Biochemist: A helical tyrosine stands out at this site on the target, a condensation domain-containing protein from Bacillales. The binder is an antibody Fv, numbered sequentially along each chain.

The target sequence: MVPTLNELIISSHYSLLGSIPNKLRGLTVKLENETLYWKCYFDGEPTEEEKEILNVACTEVIADFPIIKDVKEEYLNYRHPLKMEMLQFWAYLRWEQN

The starting Fv: VH: EVQLVESGGGLVQPGRSLRLSCTASGFTLSDFWLDWVRQAPGKGLEWVAEIRKKWLGGHTEYAESVKGRFTISRDDSKSIVYLQMNSLRTEDTALYYCTRKRSGIEDGEFHSSLDVWGKGTTVTVSS VL: DIQMTQSPSSVSASVGDRVTITCRASQSIRSRLNWYQQKPGKAPKLLIYKASNLQSGVPSRFSGSGSGTDFTLTISSLQPEDFASYFCQQTYDYPYTFGGGTKVEME

How do they meet?

Structural biologist: Every structure here is modelled, and every binding outcome is a prediction rather than a measurement. That tyrosine, target Tyr14, lies against VH Trp55, while VH Arg52 and Lys53 pair with target Asp64 and Glu60. VH Ile105 nestles among target Cys58, Thr59, Ile62 and Val71, and VL covers the target loop from Pro66 to Lys69. This design is our first template, meaning the best so far.

Biochemist: Verdict on VH Lys54Leu with VH Gly108Val?

Structural biologist: Strongly detrimental, by prediction. In the template, Lys54 in CDR-H2 only grazes target Ser11, Tyr14 and Asp64, while Gly108 in CDR-H3 hydrogen-bonds backbone to backbone with target Val71. A branched valine might distort that pairing, but the variant has no reliable pose, and neither mutation can be singled out.

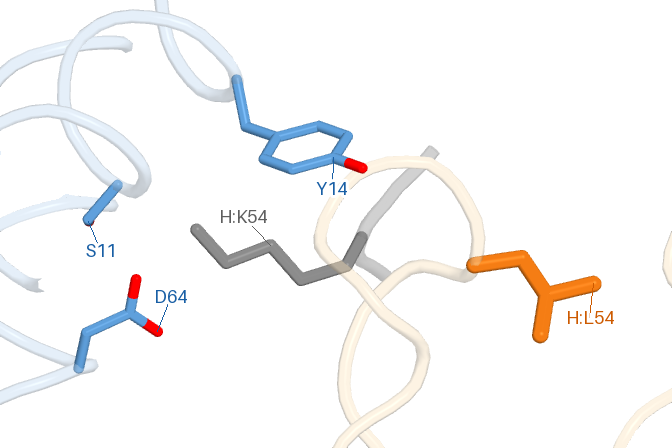
VH Lys54Leu, laid onto the template's pose, with the old side chain gray, the new one orange, and target Ser11, Tyr14 and Asp64 blue. These views use one predicted model apiece and draw its polar contacts as dashes; some don't hold up in repeat predictions, and the text doesn't count them.

Biochemist: Explain what VH Ile105Glu with VL Arg32Phe does to binding.

Structural biologist: It severely impairs predicted binding, leaving no trustworthy placement. Glutamate brings charge to the largely nonpolar patch that Ile105 occupies, and phenylalanine cannot reproduce the hydrogen bond from Arg32, in CDR-L1, to the backbone of target Ile68. Either could be costly.

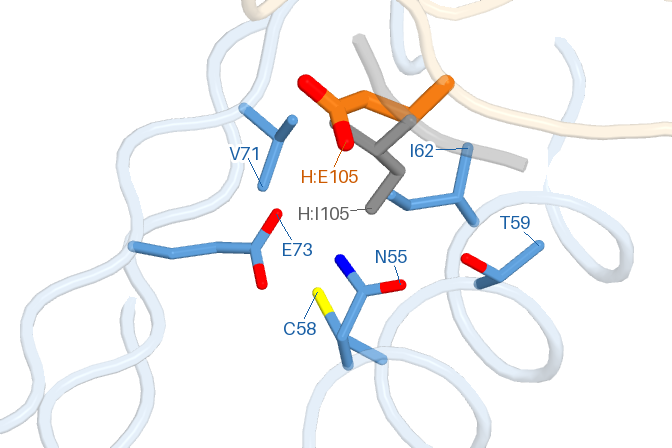
VH Ile105Glu beside target Asn55, Cys58, Thr59, Ile62, Val71 and Glu73.

Biochemist: I wonder how VH Ile105Val with VL Arg32Tyr affects recognition.

Structural biologist: Predicted recognition suffers badly. Valine stays nonpolar but is a carbon shorter, and tyrosine can hydrogen-bond but lacks arginine's charge and flexibility. Perhaps one or both positions need a precise fit, though the pose is too uncertain to tell.

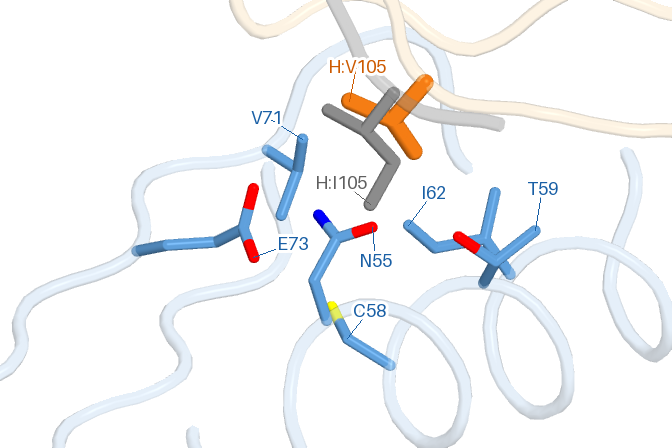
VH Ile105Val beside target Asn55, Cys58, Thr59, Ile62, Val71 and Glu73.

Biochemist: Would you expect VH Trp55Lys, Leu56Pro and Glu109Ile to destabilise the complex?

Structural biologist: No, it is predicted to be stabilised, and this becomes the template. Where tryptophan simply rests on target Tyr14, Lys55 lies along Tyr14 and Leu17, hydrogen-bonds to the Tyr14 and Ser15 backbone, and forms a salt bridge with Glu60. Its hydrocarbon stem and charged tip seem to suit this mixed surface. Pro56 brushes target Tyr14 and Leu17. Ile109 skims target Lys69 and Asp70, where glutamate has no lasting contact.

The pose shifts: VH Gly58 gains a backbone hydrogen bond to target Tyr14, and VL Arg30 trades target Asp70 for Glu34. The credit belongs to the mutations as a group.

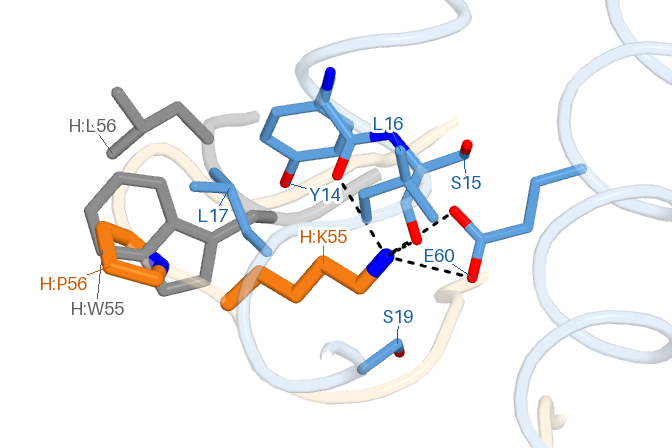
VH Trp55Lys and Leu56Pro near target Tyr14, Ser15, Leu17 and Glu60.

Biochemist: Is the variant with VH Trp33Ala and Phe110Tyr expected to keep, gain or lose binding?

Structural biologist: It is expected to keep it at about the same level, so the template stays. Alanine in CDR-H1 gives up tryptophan's packing on target Glu60 and Ala63, but the pose moves and VH Lys53 and Arg52 cover those residues, possibly compensating. VH Lys55 loses its bonds to the target backbone. Tyr110, like phenylalanine, sits on target Thr59 and Ile62.

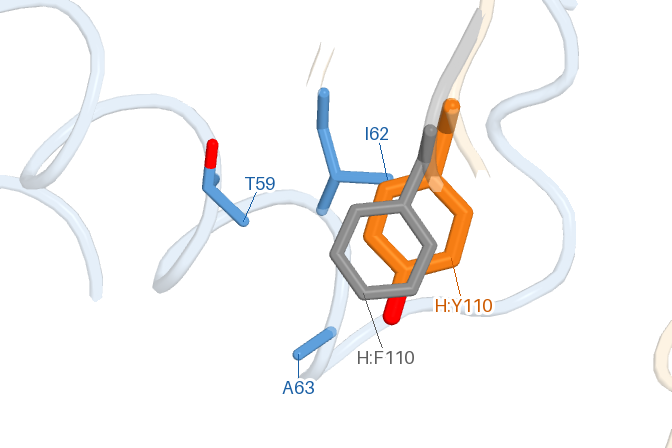
VH Phe110Tyr with target Thr59, Ile62 and Ala63.

Biochemist: Verdict on VH Gly58Tyr and Phe110Tyr with VL Thr91Ser?

Structural biologist: Highly detrimental in the model. VH position 58 loses its backbone bond to target Tyr14, and VH Lys55 lets go of that residue too, suggesting that a ring in place of glycine disturbs CDR-H2. Tyr110 keeps the same partners, and VL position 91 has no steady contact either way. I suspect Gly58Tyr, but this trial doesn't isolate it.

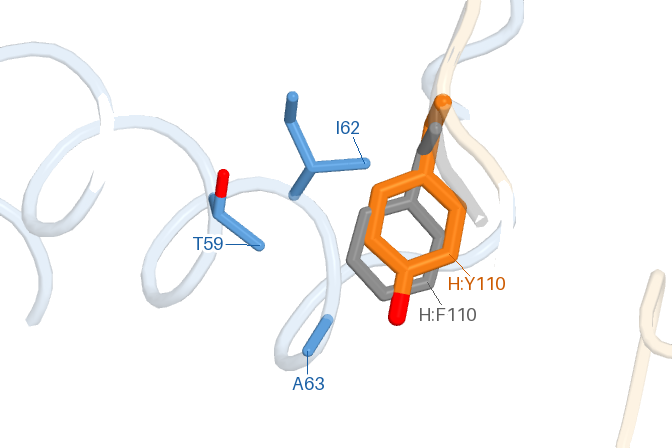
VH Phe110Tyr beside target Thr59, Ile62 and Ala63.

Biochemist: Explain what VH Trp33Arg and Ser103Thr with VL Arg32Met do to binding.

Structural biologist: They impair predicted binding. Arg33 exchanges packing for a salt bridge with target Glu60 and a bond to the Thr59 backbone, while Thr103 keeps serine's packing on Thr59 and adds a hydrogen bond. However, Met32 loses the bond to target Ile68, and VH Lys55 loses those to target Tyr14 and Ser15. The losses apparently outweigh the gains.

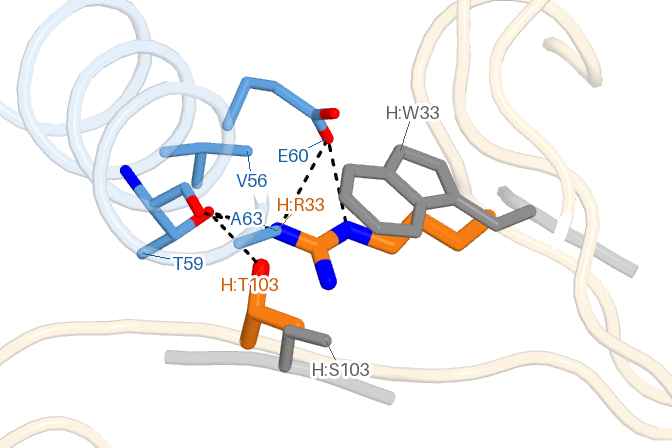
VH Trp33Arg and Ser103Thr with target Val56, Thr59, Glu60 and Ala63.

Biochemist: Help me understand the effect of VH Lys55Leu with VL Arg30Gln on recognition.

Structural biologist: Modelled recognition suffers greatly. Leucine only skims target Tyr14 and Leu17, with no amino group for the backbone or Glu60. Gln30 still lies against target Lys69 and bonds to its backbone, but loses arginine's salt bridge to Glu34 and bond to Pro66. Both mutations remove a positive charge facing an acid, which plausibly contributes.

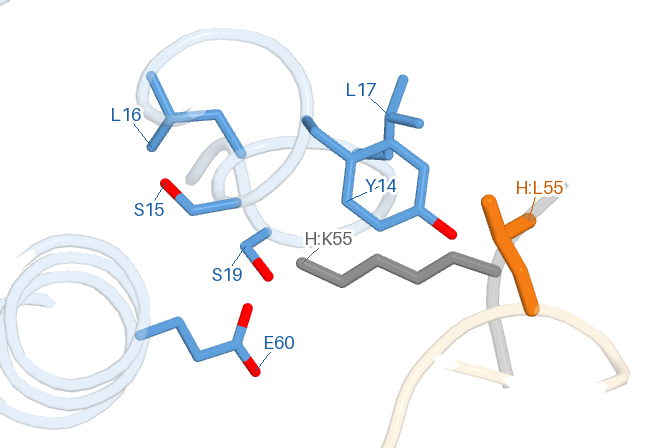
VH Lys55Leu near target Tyr14, Ser15, Leu17 and Glu60.

Biochemist: Would you expect VH Lys55Asn alone to destabilise the complex?

Structural biologist: Yes, destabilisation is predicted. Asparagine holds none of lysine's contacts, and the links from VH Gly58 to target Tyr14 and from VL Arg30 to target Glu34 also disappear. This single mutation supports lysine directly. Polarity alone seems insufficient without its length and charge.

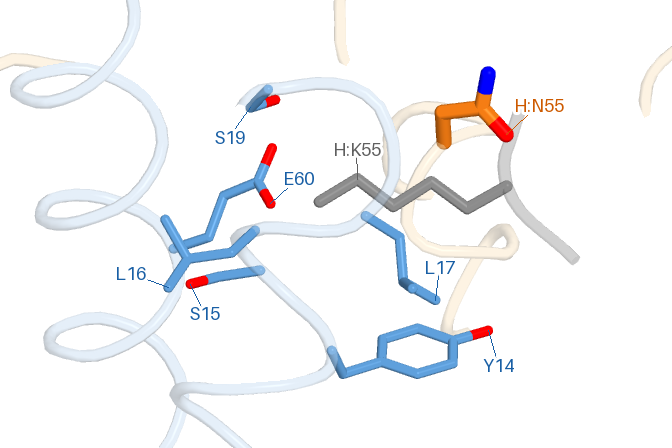
VH Lys55Asn near target Tyr14, Ser15, Leu17 and Glu60.

Biochemist: Should the VL Arg32Leu variant keep, gain or lose binding?

Structural biologist: It is expected to lose binding. Leucine cannot donate arginine's hydrogen bond to the target Ile68 backbone and finds no stable substitute. The Fv shifts, so that VH Arg52 gains bonds to the target backbone while VH Lys55 loses its own. I infer that Arg32 helps position the whole binder.

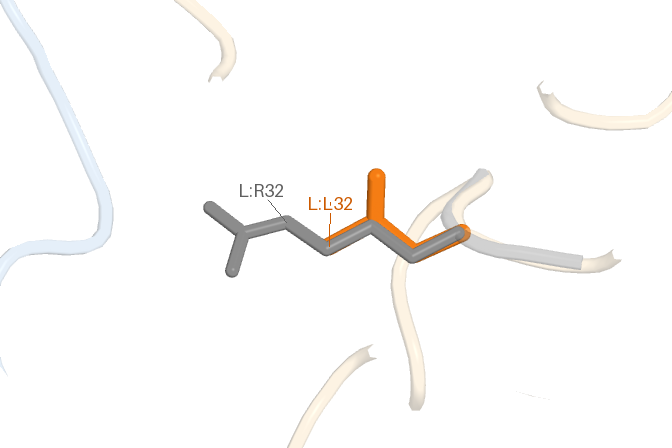
VL Arg32Leu, with the old binder laid onto the new pose and no target residue close enough to draw.

Biochemist: Verdict on VH Lys55Phe, Pro56Leu and Gly108Asn?

Structural biologist: Detrimental, as computed. Phenylalanine rests on target Tyr14 without lysine's polar bonds, and Leu56 now meets target Asp64. Asn108 contacts target Val71 and Lys72 and bonds to the Glu73 backbone, but glycine's pairing with Val71 is gone. In the altered pose, VH Arg52 also loses its salt bridge to target Asp64. The added packing seems a poor exchange.

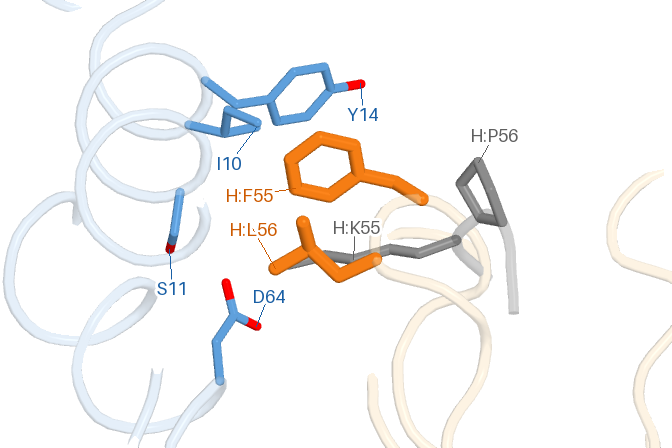
VH Lys55Phe and Pro56Leu, with the old binder laid onto the new pose, near target Ile10, Ser11, Tyr14 and Asp64.

Biochemist: Explain what VH Gly108Lys with Phe110Ser does to binding.

Structural biologist: It sharply impairs predicted binding, and no dependable pose emerges. Serine removes the ring covering target Thr59 and Ile62, while lysine may restrict the backbone that pairs with target Val71. Both explanations are inferences from the template alone.

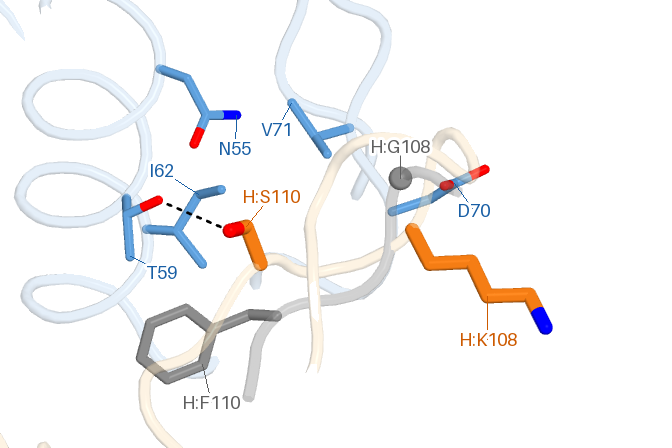
VH Gly108Lys and Phe110Ser with target Asn55, Thr59, Ile62, Asp70 and Val71.

Biochemist: I wonder what VH Ile105Trp with VL Tyr92Ile and Tyr94Ile means for recognition.

Structural biologist: Predicted recognition suffers heavily, and the binder cannot be placed with confidence. Tryptophan may be too large for isoleucine's niche between the target's helix and strand. In the template's CDR-L3, Tyr92 lies on target Pro66 and bonds to its backbone, whereas Tyr94 merely brushes target Ala63, so losing Tyr92 could also matter.

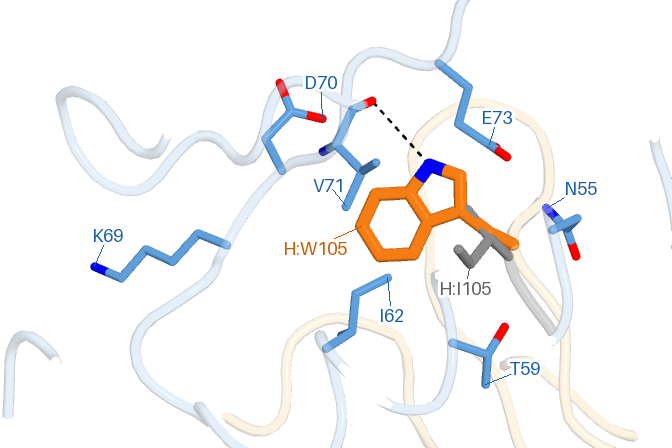
VH Ile105Trp amid target residues including Thr59, Ile62, Val71 and Glu73.

Biochemist: Would you expect VH Phe110Tyr by itself to destabilise the complex?

Structural biologist: No, the model has it stabilised, and Tyr110 joins the template. Both rings lie on target Thr59 and Ile62, so the contacts don't explain the gain. In the earlier trials containing this mutation, its companions probably masked the benefit.

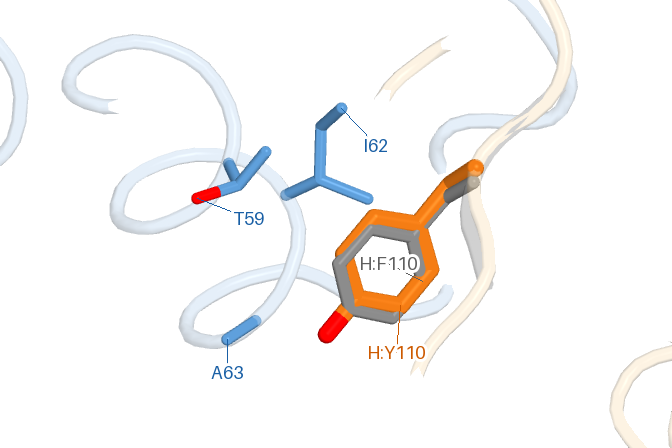
VH Phe110Tyr next to target Thr59, Ile62 and Ala63.

Biochemist: I'd like to learn whether VH Gly104Ala with VL Asn53Ser keeps, gains or loses binding.

Structural biologist: It is predicted to gain binding, and both mutations enter the template. Ala104, like glycine, only grazes target Asn55 and Thr59, and VL position 53 in CDR-L2 has no persistent contact before or after. Alanine might stiffen CDR-H3, but the contacts offer no explanation, and either mutation could be responsible.

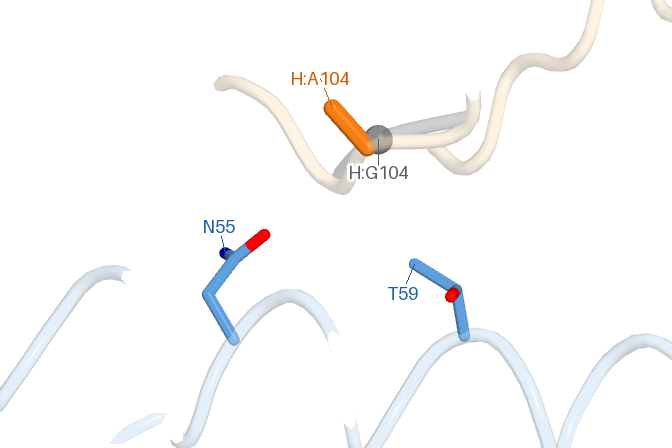
VH Gly104Ala with target Asn55 and Thr59.

Biochemist: Verdict on VH Gly108Arg with Tyr110Asn?

Structural biologist: Very detrimental, by prediction. Arg108 preserves the backbone pairing with target Val71 and adds packing there. Asn110 still reaches target Ile62 but leaves Thr59, and VL Arg30 loses its bonds to the backbone of target Pro66 and Ile67. The missing ring is a plausible cause, though not an isolated one.

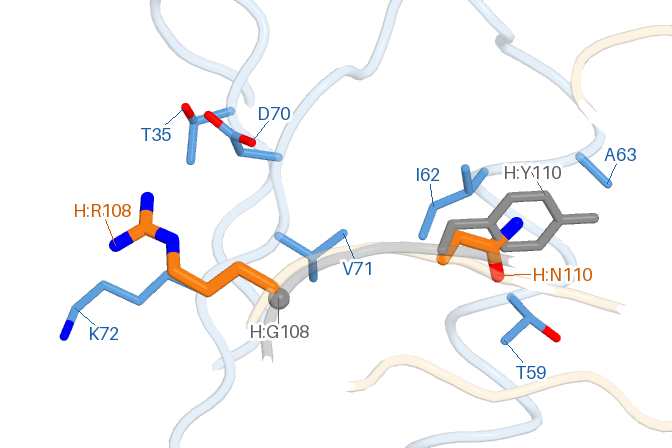
VH Gly108Arg and Tyr110Asn among target residues including Thr59, Ile62, Asp70 and Val71.

Biochemist: Explain what VH Pro56Leu with Ala104Gly does to binding.

Structural biologist: These reversions greatly impair predicted binding. Leucine lies against target Tyr14 and Glu60, but the backbone bond that Pro56 makes to Tyr14 in this template disappears, as do the bonds from VH Lys55 and Gly58 to Tyr14. Position 104 keeps its light contacts. Both mutations add backbone freedom, so looser loops may be to blame.

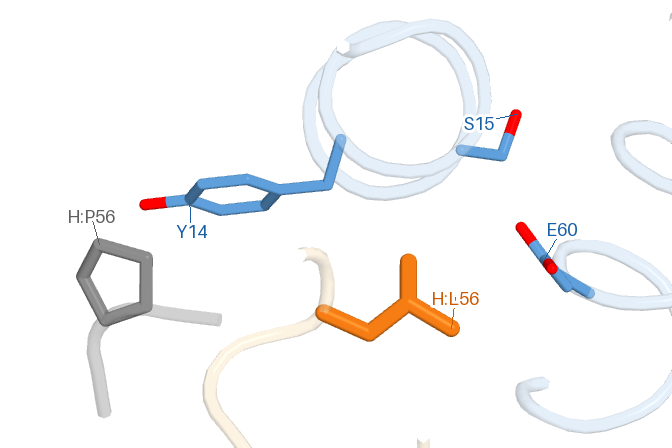
VH Pro56Leu, with the old binder laid onto the new pose, near target Tyr14, Ser15 and Glu60.

Biochemist: Which design is best overall?

Structural biologist: The one carrying VH Trp55Lys, Leu56Pro, Gly104Ala, Glu109Ile and Phe110Tyr with VL Asn53Ser. It is predicted to bind far better than the start, with a confidently modelled interface.

Its sequence: VH: EVQLVESGGGLVQPGRSLRLSCTASGFTLSDFWLDWVRQAPGKGLEWVAEIRKKKPGGHTEYAESVKGRFTISRDDSKSIVYLQMNSLRTEDTALYYCTRKRSAIEDGIYHSSLDVWGKGTTVTVSS VL: DIQMTQSPSSVSASVGDRVTITCRASQSIRSRLNWYQQKPGKAPKLLIYKASSLQSGVPSRFSGSGSGTDFTLTISSLQPEDFASYFCQQTYDYPYTFGGGTKVEME

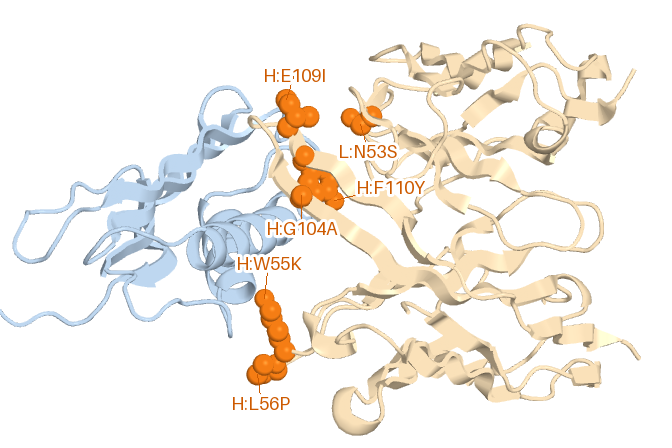
The whole final complex, with the target pale blue, the binder pale orange and side chains that differ from the start as orange spheres.

Biochemist: So what does this target want from a binder?

Structural biologist: Around target Tyr14 and Glu60, the predictions favor a long, positive side chain, lysine at VH 55, with VH Pro56 and Gly58 supplying backbone bonds. Along the target helix bearing Thr59 and Ile62, they favor isoleucine at VH 105 and an aromatic ring, preferably tyrosine, at VH 110. VH Gly108 pairs with the target strand at Val71, and VH Arg52 meets target Asp64. On the target's Pro66 to Lys69 loop, they favor hydrogen-bond donors that reach the backbone: VL Arg30, Arg32 and Tyr92, with Arg30 also bridging to target Glu34.

The clearest things to avoid are asparagine at VH 55 and leucine at VL 32, each unfavorable alone. With less certainty, because the mutations come in groups, the predictions also discourage resizing or charging VH Ile105, replacing VH Pro56, adding bulk at VH Gly58 or Gly108, and putting a small polar residue at VH 110.